The target is translation initiation factor 1A, a small protein that helps the ribosome begin protein synthesis.

Target sequence: MQKKPMAPQQPTRVRTPREENNEILGIIEQMLGASRVRVRCMDGHTRMGRIPGKLKRKIWVREGDIVIVVPWEVQSDQKCDIIWRYTKGQVSWLSKKGYLKQAYD

The binder is a nanobody (VHH) with this starting sequence: QVQLQESGGGLVQPGGSLRLSCAASGFGFDDLAASWVRQAPGEGREWVSAINDDGDDTYYADSVKGRFTIARDNVKNTLYLLMDSLKSDDTAVYYCARRLISLVTGITTLIWGQGTQVTVSS

Co-folded model of the target and the binder:
């Protein structure tokens, strides 16, 4: 019946950033208009981020949201694309697992 | 699966122009930011230009600013680099690099083309 150490009431598995794809966790610090946001990233850089055009219909962000970003291959310390937004329940899970030590609860 | 094919390279005299193209084939993915990278013999890679998926945010290395133009045609799924006022220092293999995202899974992948040779010689 149970095949995992945790009970079935554990939340669904939460997507985590894939390091092999240069995915980084970040927090939305400020909405800047024109689909741009300032993102404080867990690698220590603050970047200008945008939600790619086709994802704008699926992803809505506000200040304080936890996101996954992918830096540009050039200006990688300054620019990124936002590819995922976490729900509050998922943020709680990330916090409990230690993914958000440099960020907020 | 997505594959990239660069074309448009060749031999050109100094001051000449070339237009490079990078066509993508495949399905189930969308583009994120894309870029052109060059590598001269015996040197490391140099990122020469980049463009976001909408085409309204661009980057140019100082070495090519004012001479090169990056563009994309999302209907043809093709990335372009228009190169004007070419110099011998521009001689290199030019690669396109495109980050793609699965619209179903959200997984991203960086895909490289095979490269196209640009030679600027008198």
């Amino acid at each position: 019946m149970q095949k995992k150490p945790m009970a079935p009431q554990q939340p669904t598995r939460v997507r985590t950033p894939r390091e092999e794809n240069n995915e980084i966790l970040g927090i939305i610090e400020q909405m800047l208009g024109a689909s741009r946001v300032r993102v404080r990233c867990m690698d220590g850089h603050t970047r200008m981020g945008r939600i790619p055009g086709k994802l704008k219909r699926k992803i809505w962000v506000r200040e304080g949201d936890i996101v996954i970003v992918v830096p540009w291959e050039v200006q990688s310390d300054q620019k990124c694309d936002i590819i995922w937004r976490y729900t509050k329940g998922q943020v709680s899970w990330l916090s409990k697992k230690g993914y958000l030590k440099q960020a907020y609860d | 699966q997505v594959q990239l094919q660069e074309s448009g390279g060749g031999l050109v005299q100094p001051g000449g122009s070339l237009r490079l193209s990078c066509a993508a084939s495949g399905f189930g993915f969308d583009d994120l930011a894309a870029s052109w990278v060059r590598q001269a013999p015996g040197e490391g890679r140099e990122w020469v230009s980049a463009i976001n998926d909408d085409g309204d945010d661009t980057y140019y290395a100082d070495s090519v600013k004012g001479r090169f133009t990056i563009a994309r045609d999302n209907v043809k799924n093709t990335l372009y680099l228009l190169m004007d006022s070419l110099k011998s220092d521009d001689t290199a293999v030019y690669y396109c690099a495109r980050r793609l995202i699965s619209l179903v899974t959200g997984i991203t992948t960086l895909i490289w083309g095979q490269g196209t040779q640009v030679t600027v010689s008198s």

The site on the target combines the nonpolar side chains of Leu55, Trp72, Val74, Ile83 and Trp84 with basic Arg50, Lys54, Lys56 and Lys79 and acidic Glu73 and Asp81. Numbering runs sequentially along each chain and follows no antibody scheme.

Every structure and outcome here reflects how a prediction model sees the interface, and none is a laboratory measurement. Each step is compared with the parent, meaning the best design so far, which changes only when a substitution is said to be carried forward.

## Step 1: Position 59

Tyr59, in the binder's CDR2, rests against target Val74 and Gln75. What happens with asparagine in its place?

Result: The variant scores below the parent. Asn59 hydrogen-bonds to target Gln75 and Lys79 and touches Trp72, but leaves Val74, and binder Asp54 loses its salt bridge to target Lys56. The new polar contacts probably cannot replace a broad aromatic ring.

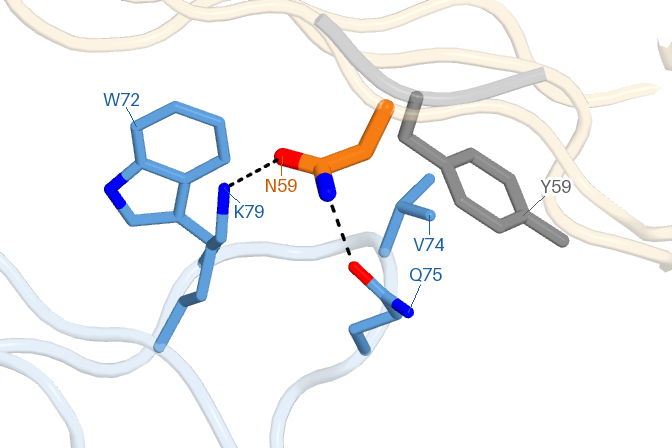
Asparagine (orange) in place of Tyr59 (gray), with target Trp72, Val74, Gln75 and Lys79 in blue. In every panel, a dashed line is a polar contact in that particular model; the text follows the consensus of the predictions, so the two can differ.

## Step 2: Position 107

How does the binder fare with glutamine in place of Ile107, a CDR3 residue lying against target Arg18?

Result: The substitution is predicted to be tolerated, with no gain. Gln107 meets the same arginine, which suggests that this contact does not require a hydrophobic side chain.

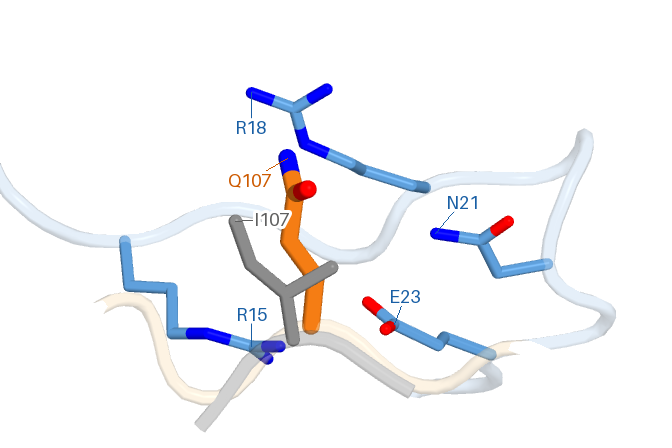
Glutamine in place of Ile107, near target Arg15, Arg18, Asn21 and Glu23.

## Step 3: Positions 99 and 101

In CDR3, Arg99 forms a salt bridge with target Glu73, touches Val70 and hydrogen-bonds to the backbone of Asn21, while binder Ile101 meets target Ile83. What follows from asparagine in place of Arg99 and tryptophan in place of Ile101?

Result: The pair scores far below the parent, and no reliable binding arrangement emerges. Lost charge pairing or crowding by tryptophan could be responsible, but the two cannot be separated.

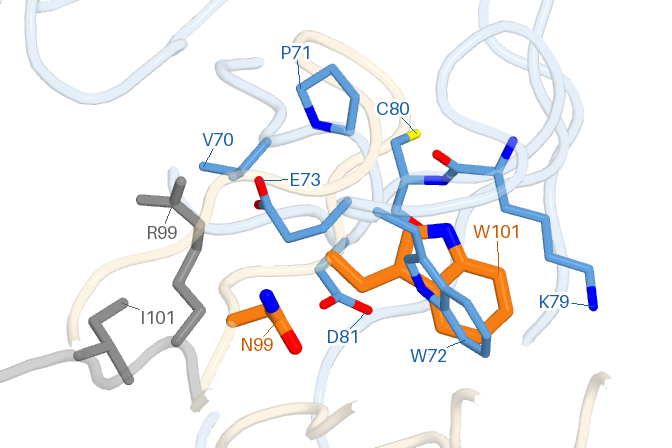
Asparagine and tryptophan in place of Arg99 and Ile101, laid onto the parent's pose near target Val70, Trp72, Glu73 and Asp81.

## Step 4: Positions 32 and 101

Leu32 in CDR1 contacts target Pro52, and binder Ile101 contacts target Ile83. What is the effect of tyrosine in place of Leu32 together with leucine in place of Ile101?

Result: The combination is predicted to be severely damaging, and the model cannot place the nanobody with any certainty. The larger tyrosine may not fit, though this step alone cannot single out either substitution.

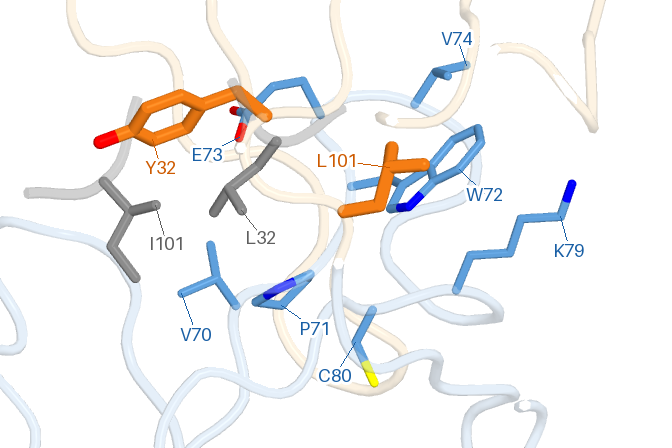
Tyrosine and leucine in place of Leu32 and Ile101, laid onto the parent's pose near target Val70, Trp72 and Lys79.

## Step 5: Position 59

What does methionine do in place of binder Tyr59, whose ring lies on target Val74 and Gln75?

Result: Predicted affinity decreases. Met59 keeps both contacts and adds target Trp72 and Lys79, while the bridge from binder Asp54 to target Lys56 again disappears. A flexible chain seems to suit this surface less well than the flat tyrosine ring, even when it touches more residues.

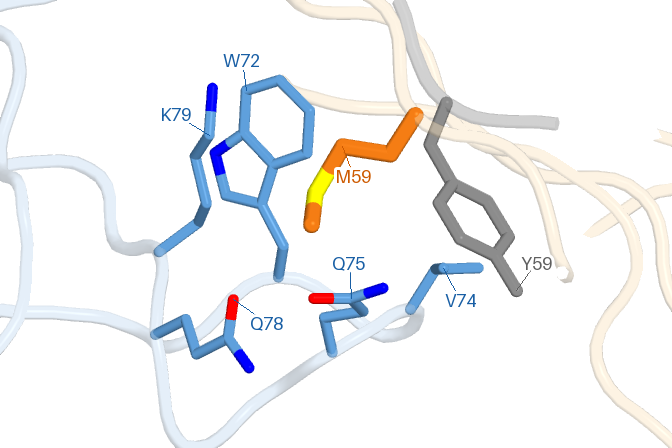
Methionine in place of Tyr59, with target Trp72, Val74, Gln75 and Lys79.

## Step 6: Position 101

Binder Ile101 makes a hydrophobic contact with target Ile83. How does arginine in its place compare?

Result: It underperforms the parent in silico. Arg101 reaches target Leu55 as well as Ile83 but finds no acidic partner, so the likely cost is an unpaired charge on a nonpolar patch.

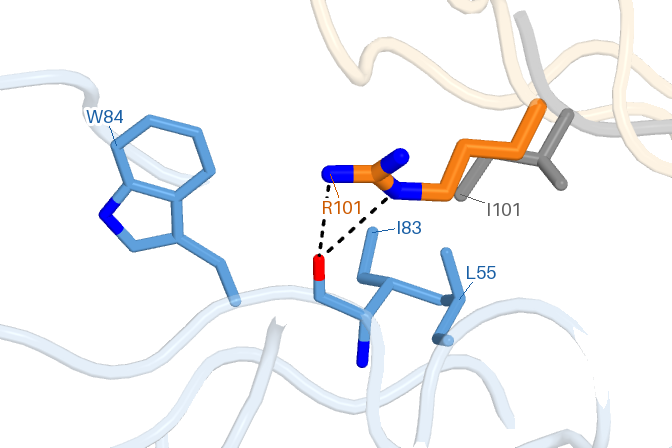
Arginine in place of Ile101, beside target Leu55, Ile83 and Trp84.

## Step 7: Position 33

Ala33 in CDR1 touches target Trp72, and its backbone hydrogen-bonds to target Asp81. What comes of phenylalanine in place of Ala33?

Result: The variant scores about level with the parent. The ring spreads over target Trp72, Glu73 and Val74, and binder Asp56 gains a salt bridge to target Arg36, but the backbone hydrogen bond is gone. These changes may cancel out.

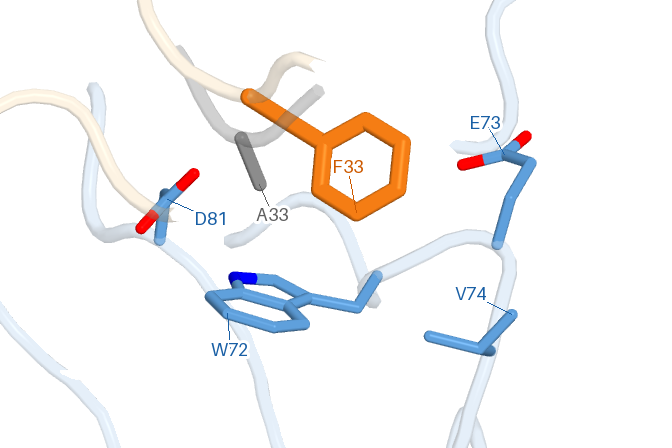
Phenylalanine in place of Ala33, with target Trp72, Glu73, Val74 and Asp81.

## Step 8: Positions 30 and 53

Binder Asp30 forms a salt bridge with target Lys54. Binder Asp53 sits against target Pro52 and hydrogen-bonds to the backbone of target Gly53. What happens with valine in place of Asp30 and tryptophan in place of Asp53?

Result: Predicted affinity decreases sharply, with no dependable model of the complex. Removing two acids beside a basic stretch of the target is a plausible cause, as is the bulk of tryptophan, and neither substitution is tested alone.

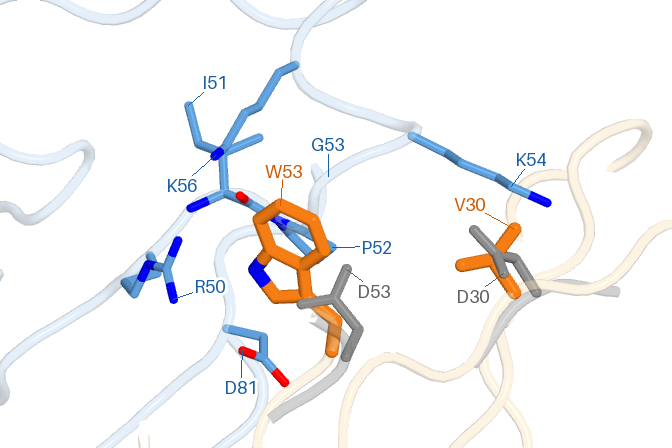
Valine and tryptophan in place of Asp30 and Asp53, laid onto the parent's pose near target Pro52, Gly53 and Lys54.

## Step 9: Position 101

What does leucine in place of binder Ile101, the neighbor of target Ile83, do on its own?

Result: Predicted affinity is essentially unchanged. Leu101 contacts target Leu55 and Ile83, as arginine does, but carries no charge, so nonpolar character appears to matter more than exact shape. The damage in step 4 therefore probably comes from binder Tyr32, alone or in combination.

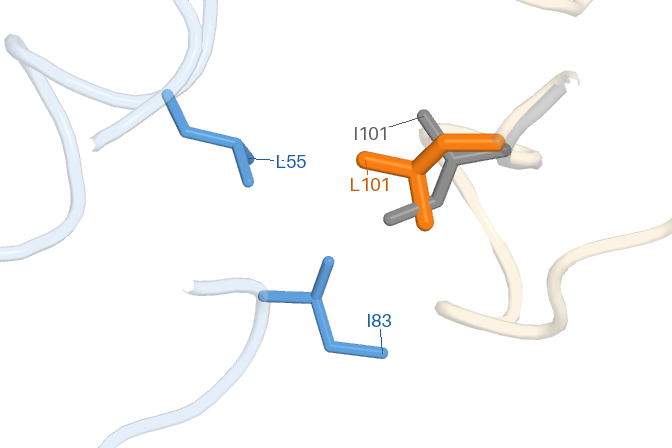
Leucine in place of Ile101, next to target Leu55 and Ile83.

## Step 10: Position 56

Asp56 in CDR2 pairs with target Arg50. How does the design respond when lysine in place of Asp56 reverses the charge?

Result: The reversal is predicted to be tolerated, without benefit. Lys56 only grazes the arginine, and binder Asp57 switches its salt bridge from target Lys79 to Arg50. This neighboring acid may compensate, although binder Asp54 also loses its bridge to the target's own Lys56.

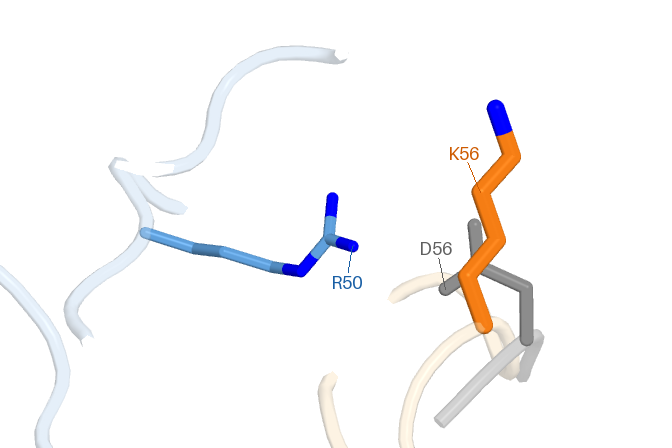
Lysine in place of Asp56, with target Arg50.

## Step 11: Positions 54 and 107

Binder Asp54 forms salt bridges with target Arg50 and Lys56, and binder Ile107 leans on target Arg18. What follows from isoleucine in place of Asp54 and proline in place of Ile107?

Result: This variant scores below the parent. Pro107 still meets target Arg18 and Ile54 touches target Arg50, but both bridges from position 54 vanish. Binder Asp53 takes over from Asp56 in pairing with target Arg50. The lost charge is a likely cause, though proline could also strain CDR3.

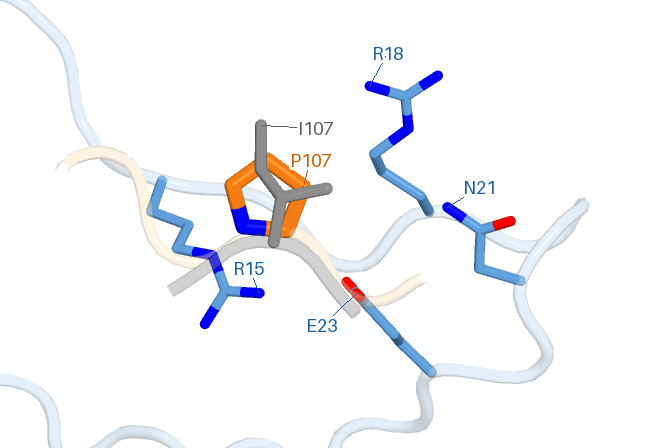
Proline in place of Ile107, near target Arg15, Arg18, Asn21 and Glu23.

## Step 12: Position 59

How does arginine fare in place of binder Tyr59, which covers target Val74 and Gln75?

Result: It underperforms in silico by a wide margin, and the nanobody's placement becomes uncertain. No contacts can be read, but a positive charge near target Lys79 may add repulsion to the loss of the ring.

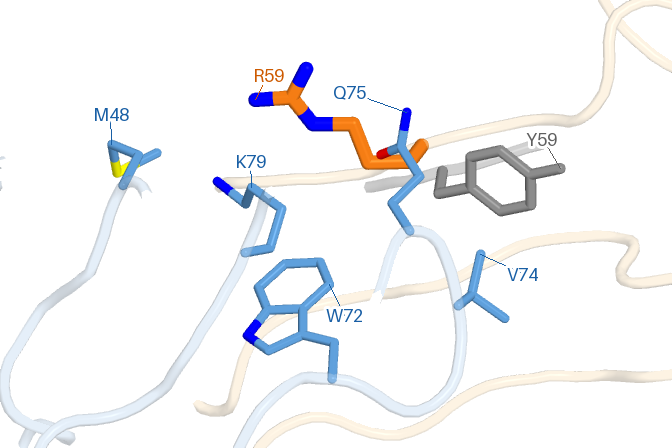
Arginine in place of Tyr59, laid onto the parent's pose near target Trp72, Val74, Gln75 and Lys79.

## Step 13: Position 54

The carboxylate of binder Asp54 pairs with both Arg50 and Lys56 of the target. What does glutamate, one carbon longer, do in its place?

Result: Predicted affinity increases, and Glu54 is carried forward. It keeps the bridge to target Lys56, gives up the one to Arg50 and settles against target Gly53. The extra reach may allow a more comfortable charge pair, while binder Asp56 still serves target Arg50.

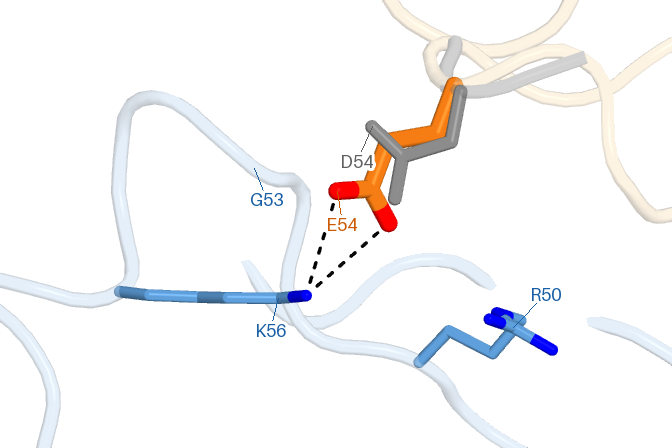
Glutamate in place of Asp54, with target Arg50, Gly53 and Lys56.

## Step 14: Position 106

Gly106 in CDR3 offers a backbone hydrogen bond to target Arg15. What happens with methionine in place of Gly106?

Result: The variant outperforms the parent in silico, so Met106 is carried forward. The hydrogen bond remains, and the new side chain lies on target Leu55 and Trp84. Binder Leu103 also reaches target Leu55, while binder Thr108 leaves target Ile83. The gain probably comes from covering hydrophobic surface that glycine cannot reach.

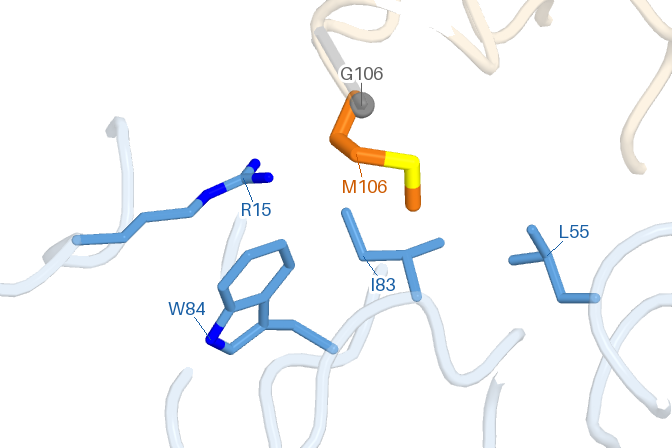
Methionine in place of Gly106, with target Arg15, Leu55, Ile83 and Trp84.

## Step 15: Position 106

Binder Met106 now touches target Leu55 and Trp84 and bonds through its backbone to Arg15. How does tryptophan in its place compare?

Result: The two score about the same, and methionine stays. Trp106 retains those contacts and adds target Lys58, Ile59 and Ile83. Methionine may already capture most of what this patch offers.

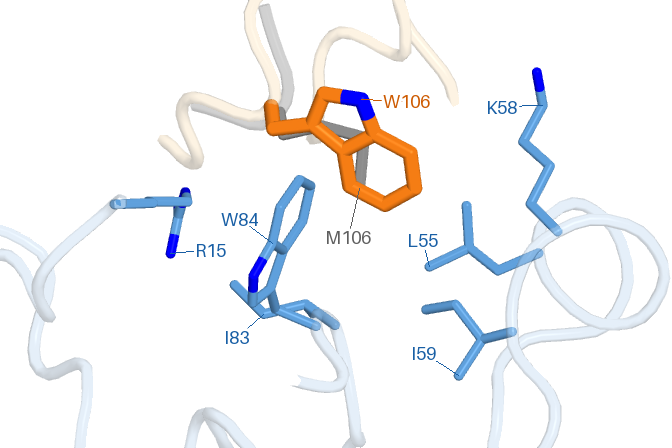
Tryptophan in place of Met106, among target Leu55, Lys58, Ile59, Ile83 and Trp84.

## Step 16: Positions 29 and 30

In CDR1, Phe29 has no lasting contact with the target, while Asp30 forms a salt bridge with target Lys54. What comes of tyrosine in place of Phe29 and glycine in place of Asp30?

Result: The pair is predicted to be advantageous, and both are carried forward. Gly30 hardly meets target Lys54, but the backbone of Tyr29 hydrogen-bonds to it, and binder Leu32 gains contacts with target Asp81 and Ile83. Binder Glu54 and Leu103 lose touch with target Gly53 and Leu55, respectively. CDR1 may be settling closer, though neither substitution can be credited alone.

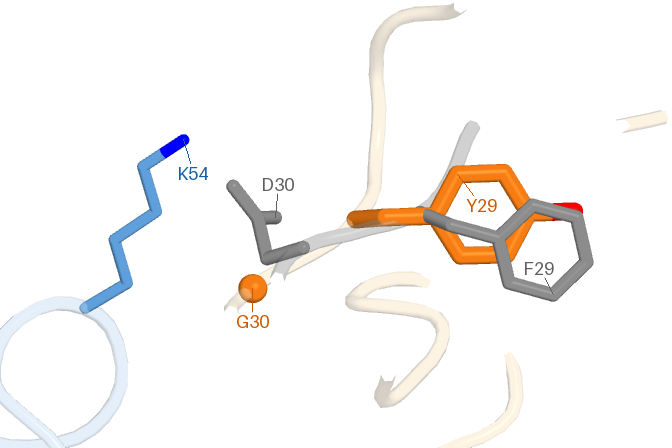
Tyrosine and glycine in place of Phe29 and Asp30, beside target Lys54.

## Step 17: Position 50

Ala50 in CDR2 sits against target Trp72. What is the effect of lysine in place of Ala50?

Result: The variant scores far below the parent. Lys50 touches target Trp72 and Val74 and forms a salt bridge with Glu73, yet binder Tyr29 and Leu32 lose the contacts gained in step 16. A long side chain here probably shifts the nanobody enough to disturb CDR1.

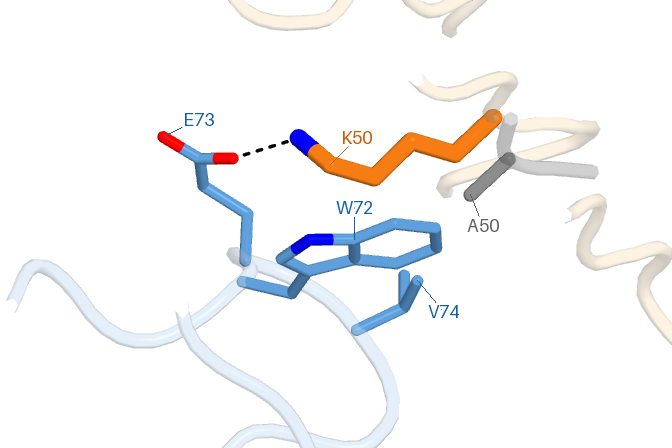
Lysine in place of Ala50, with target Trp72, Glu73 and Val74.

## Step 18: Position 50

What about tyrosine in place of binder Ala50, putting a ring where a methyl group meets target Trp72?

Result: Predicted affinity decreases. Tyr50 contacts target Trp72 and Val74, and binder Glu54 picks up target Arg50 and Gly53, but the same CDR1 contacts are lost. Size appears to be the shared problem, with lysine perhaps paying more for burying a charge.

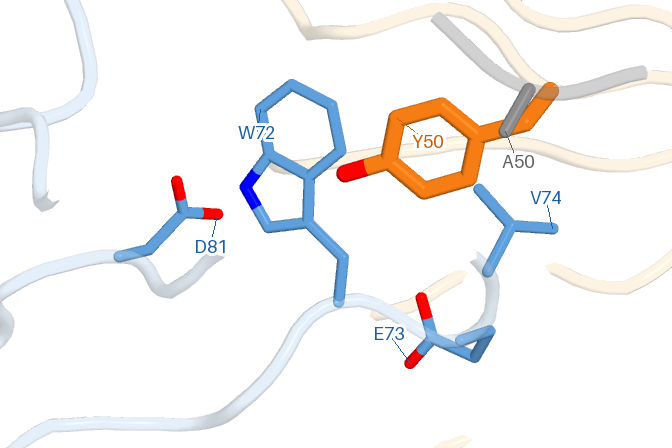
Tyrosine in place of Ala50, with target Trp72, Glu73, Val74 and Asp81.

## Step 19: Positions 59 and 99

Binder Tyr59 rests on target Val74 and Gln75, and binder Arg99 engages target Asn21, Val70 and Glu73. What happens with histidine in place of Tyr59 and tyrosine in place of Arg99?

Result: Together they are predicted to be highly damaging, and the model settles on no trustworthy complex. Both original residues hold the target loop around Glu73, so that grip may be lost, but each substitution's share is unknown.

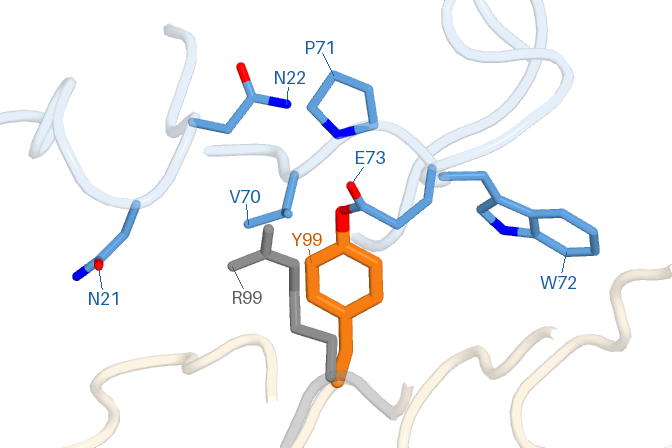
Tyrosine in place of Arg99, laid onto the parent's pose near target Asn21, Val70 and Glu73.

## What the predictions favor

The best design overall carries Tyr29, Gly30, Glu54 and Met106. It scores far above the starting nanobody, and its interface is modelled with confidence.

Final sequence: QVQLQESGGGLVQPGGSLRLSCAASGFGYGDLAASWVRQAPGEGREWVSAINDEGDDTYYADSVKGRFTIARDNVKNTLYLLMDSLKSDDTAVYYCARRLISLVTMITTLIWGQGTQVTVSS

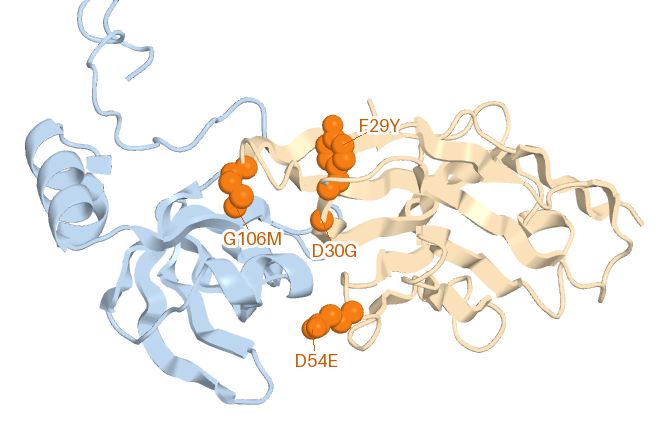
The whole final complex, with the target pale blue, the binder pale orange and the side chains that differ from the start as orange spheres.

Around target Trp72, Glu73 and Val74, the predictions favor a binder with a small residue at 50 and tyrosine at 59, supported by Trp47 and Leu110. Binder Arg99 supplies the partner for target Glu73 and looks worth keeping, although it is replaced only in pairs.

On the hydrophobic patch of target Leu55, Ile83 and Trp84, they favor nonpolar CDR3 side chains: isoleucine or leucine at 101, and methionine or tryptophan at 106. Facing target Arg50, Lys56 and Lys79, they favor an acidic CDR2, especially glutamate at 54. Beside target Lys54, binder Tyr29 and Gly30 are preferred as a pair, with Leu32 retained. Binder positions 33, 56 and 107 each tolerate the one substitution tried alone.

The changes to avoid in the binder are bulk at 50, a positive charge at 101, loss of the tyrosine at 59, and valine at 30 combined with tryptophan at 53. Extra contacts alone do not raise predicted affinity, so judge each new side chain also by what it does to the rest of the interface.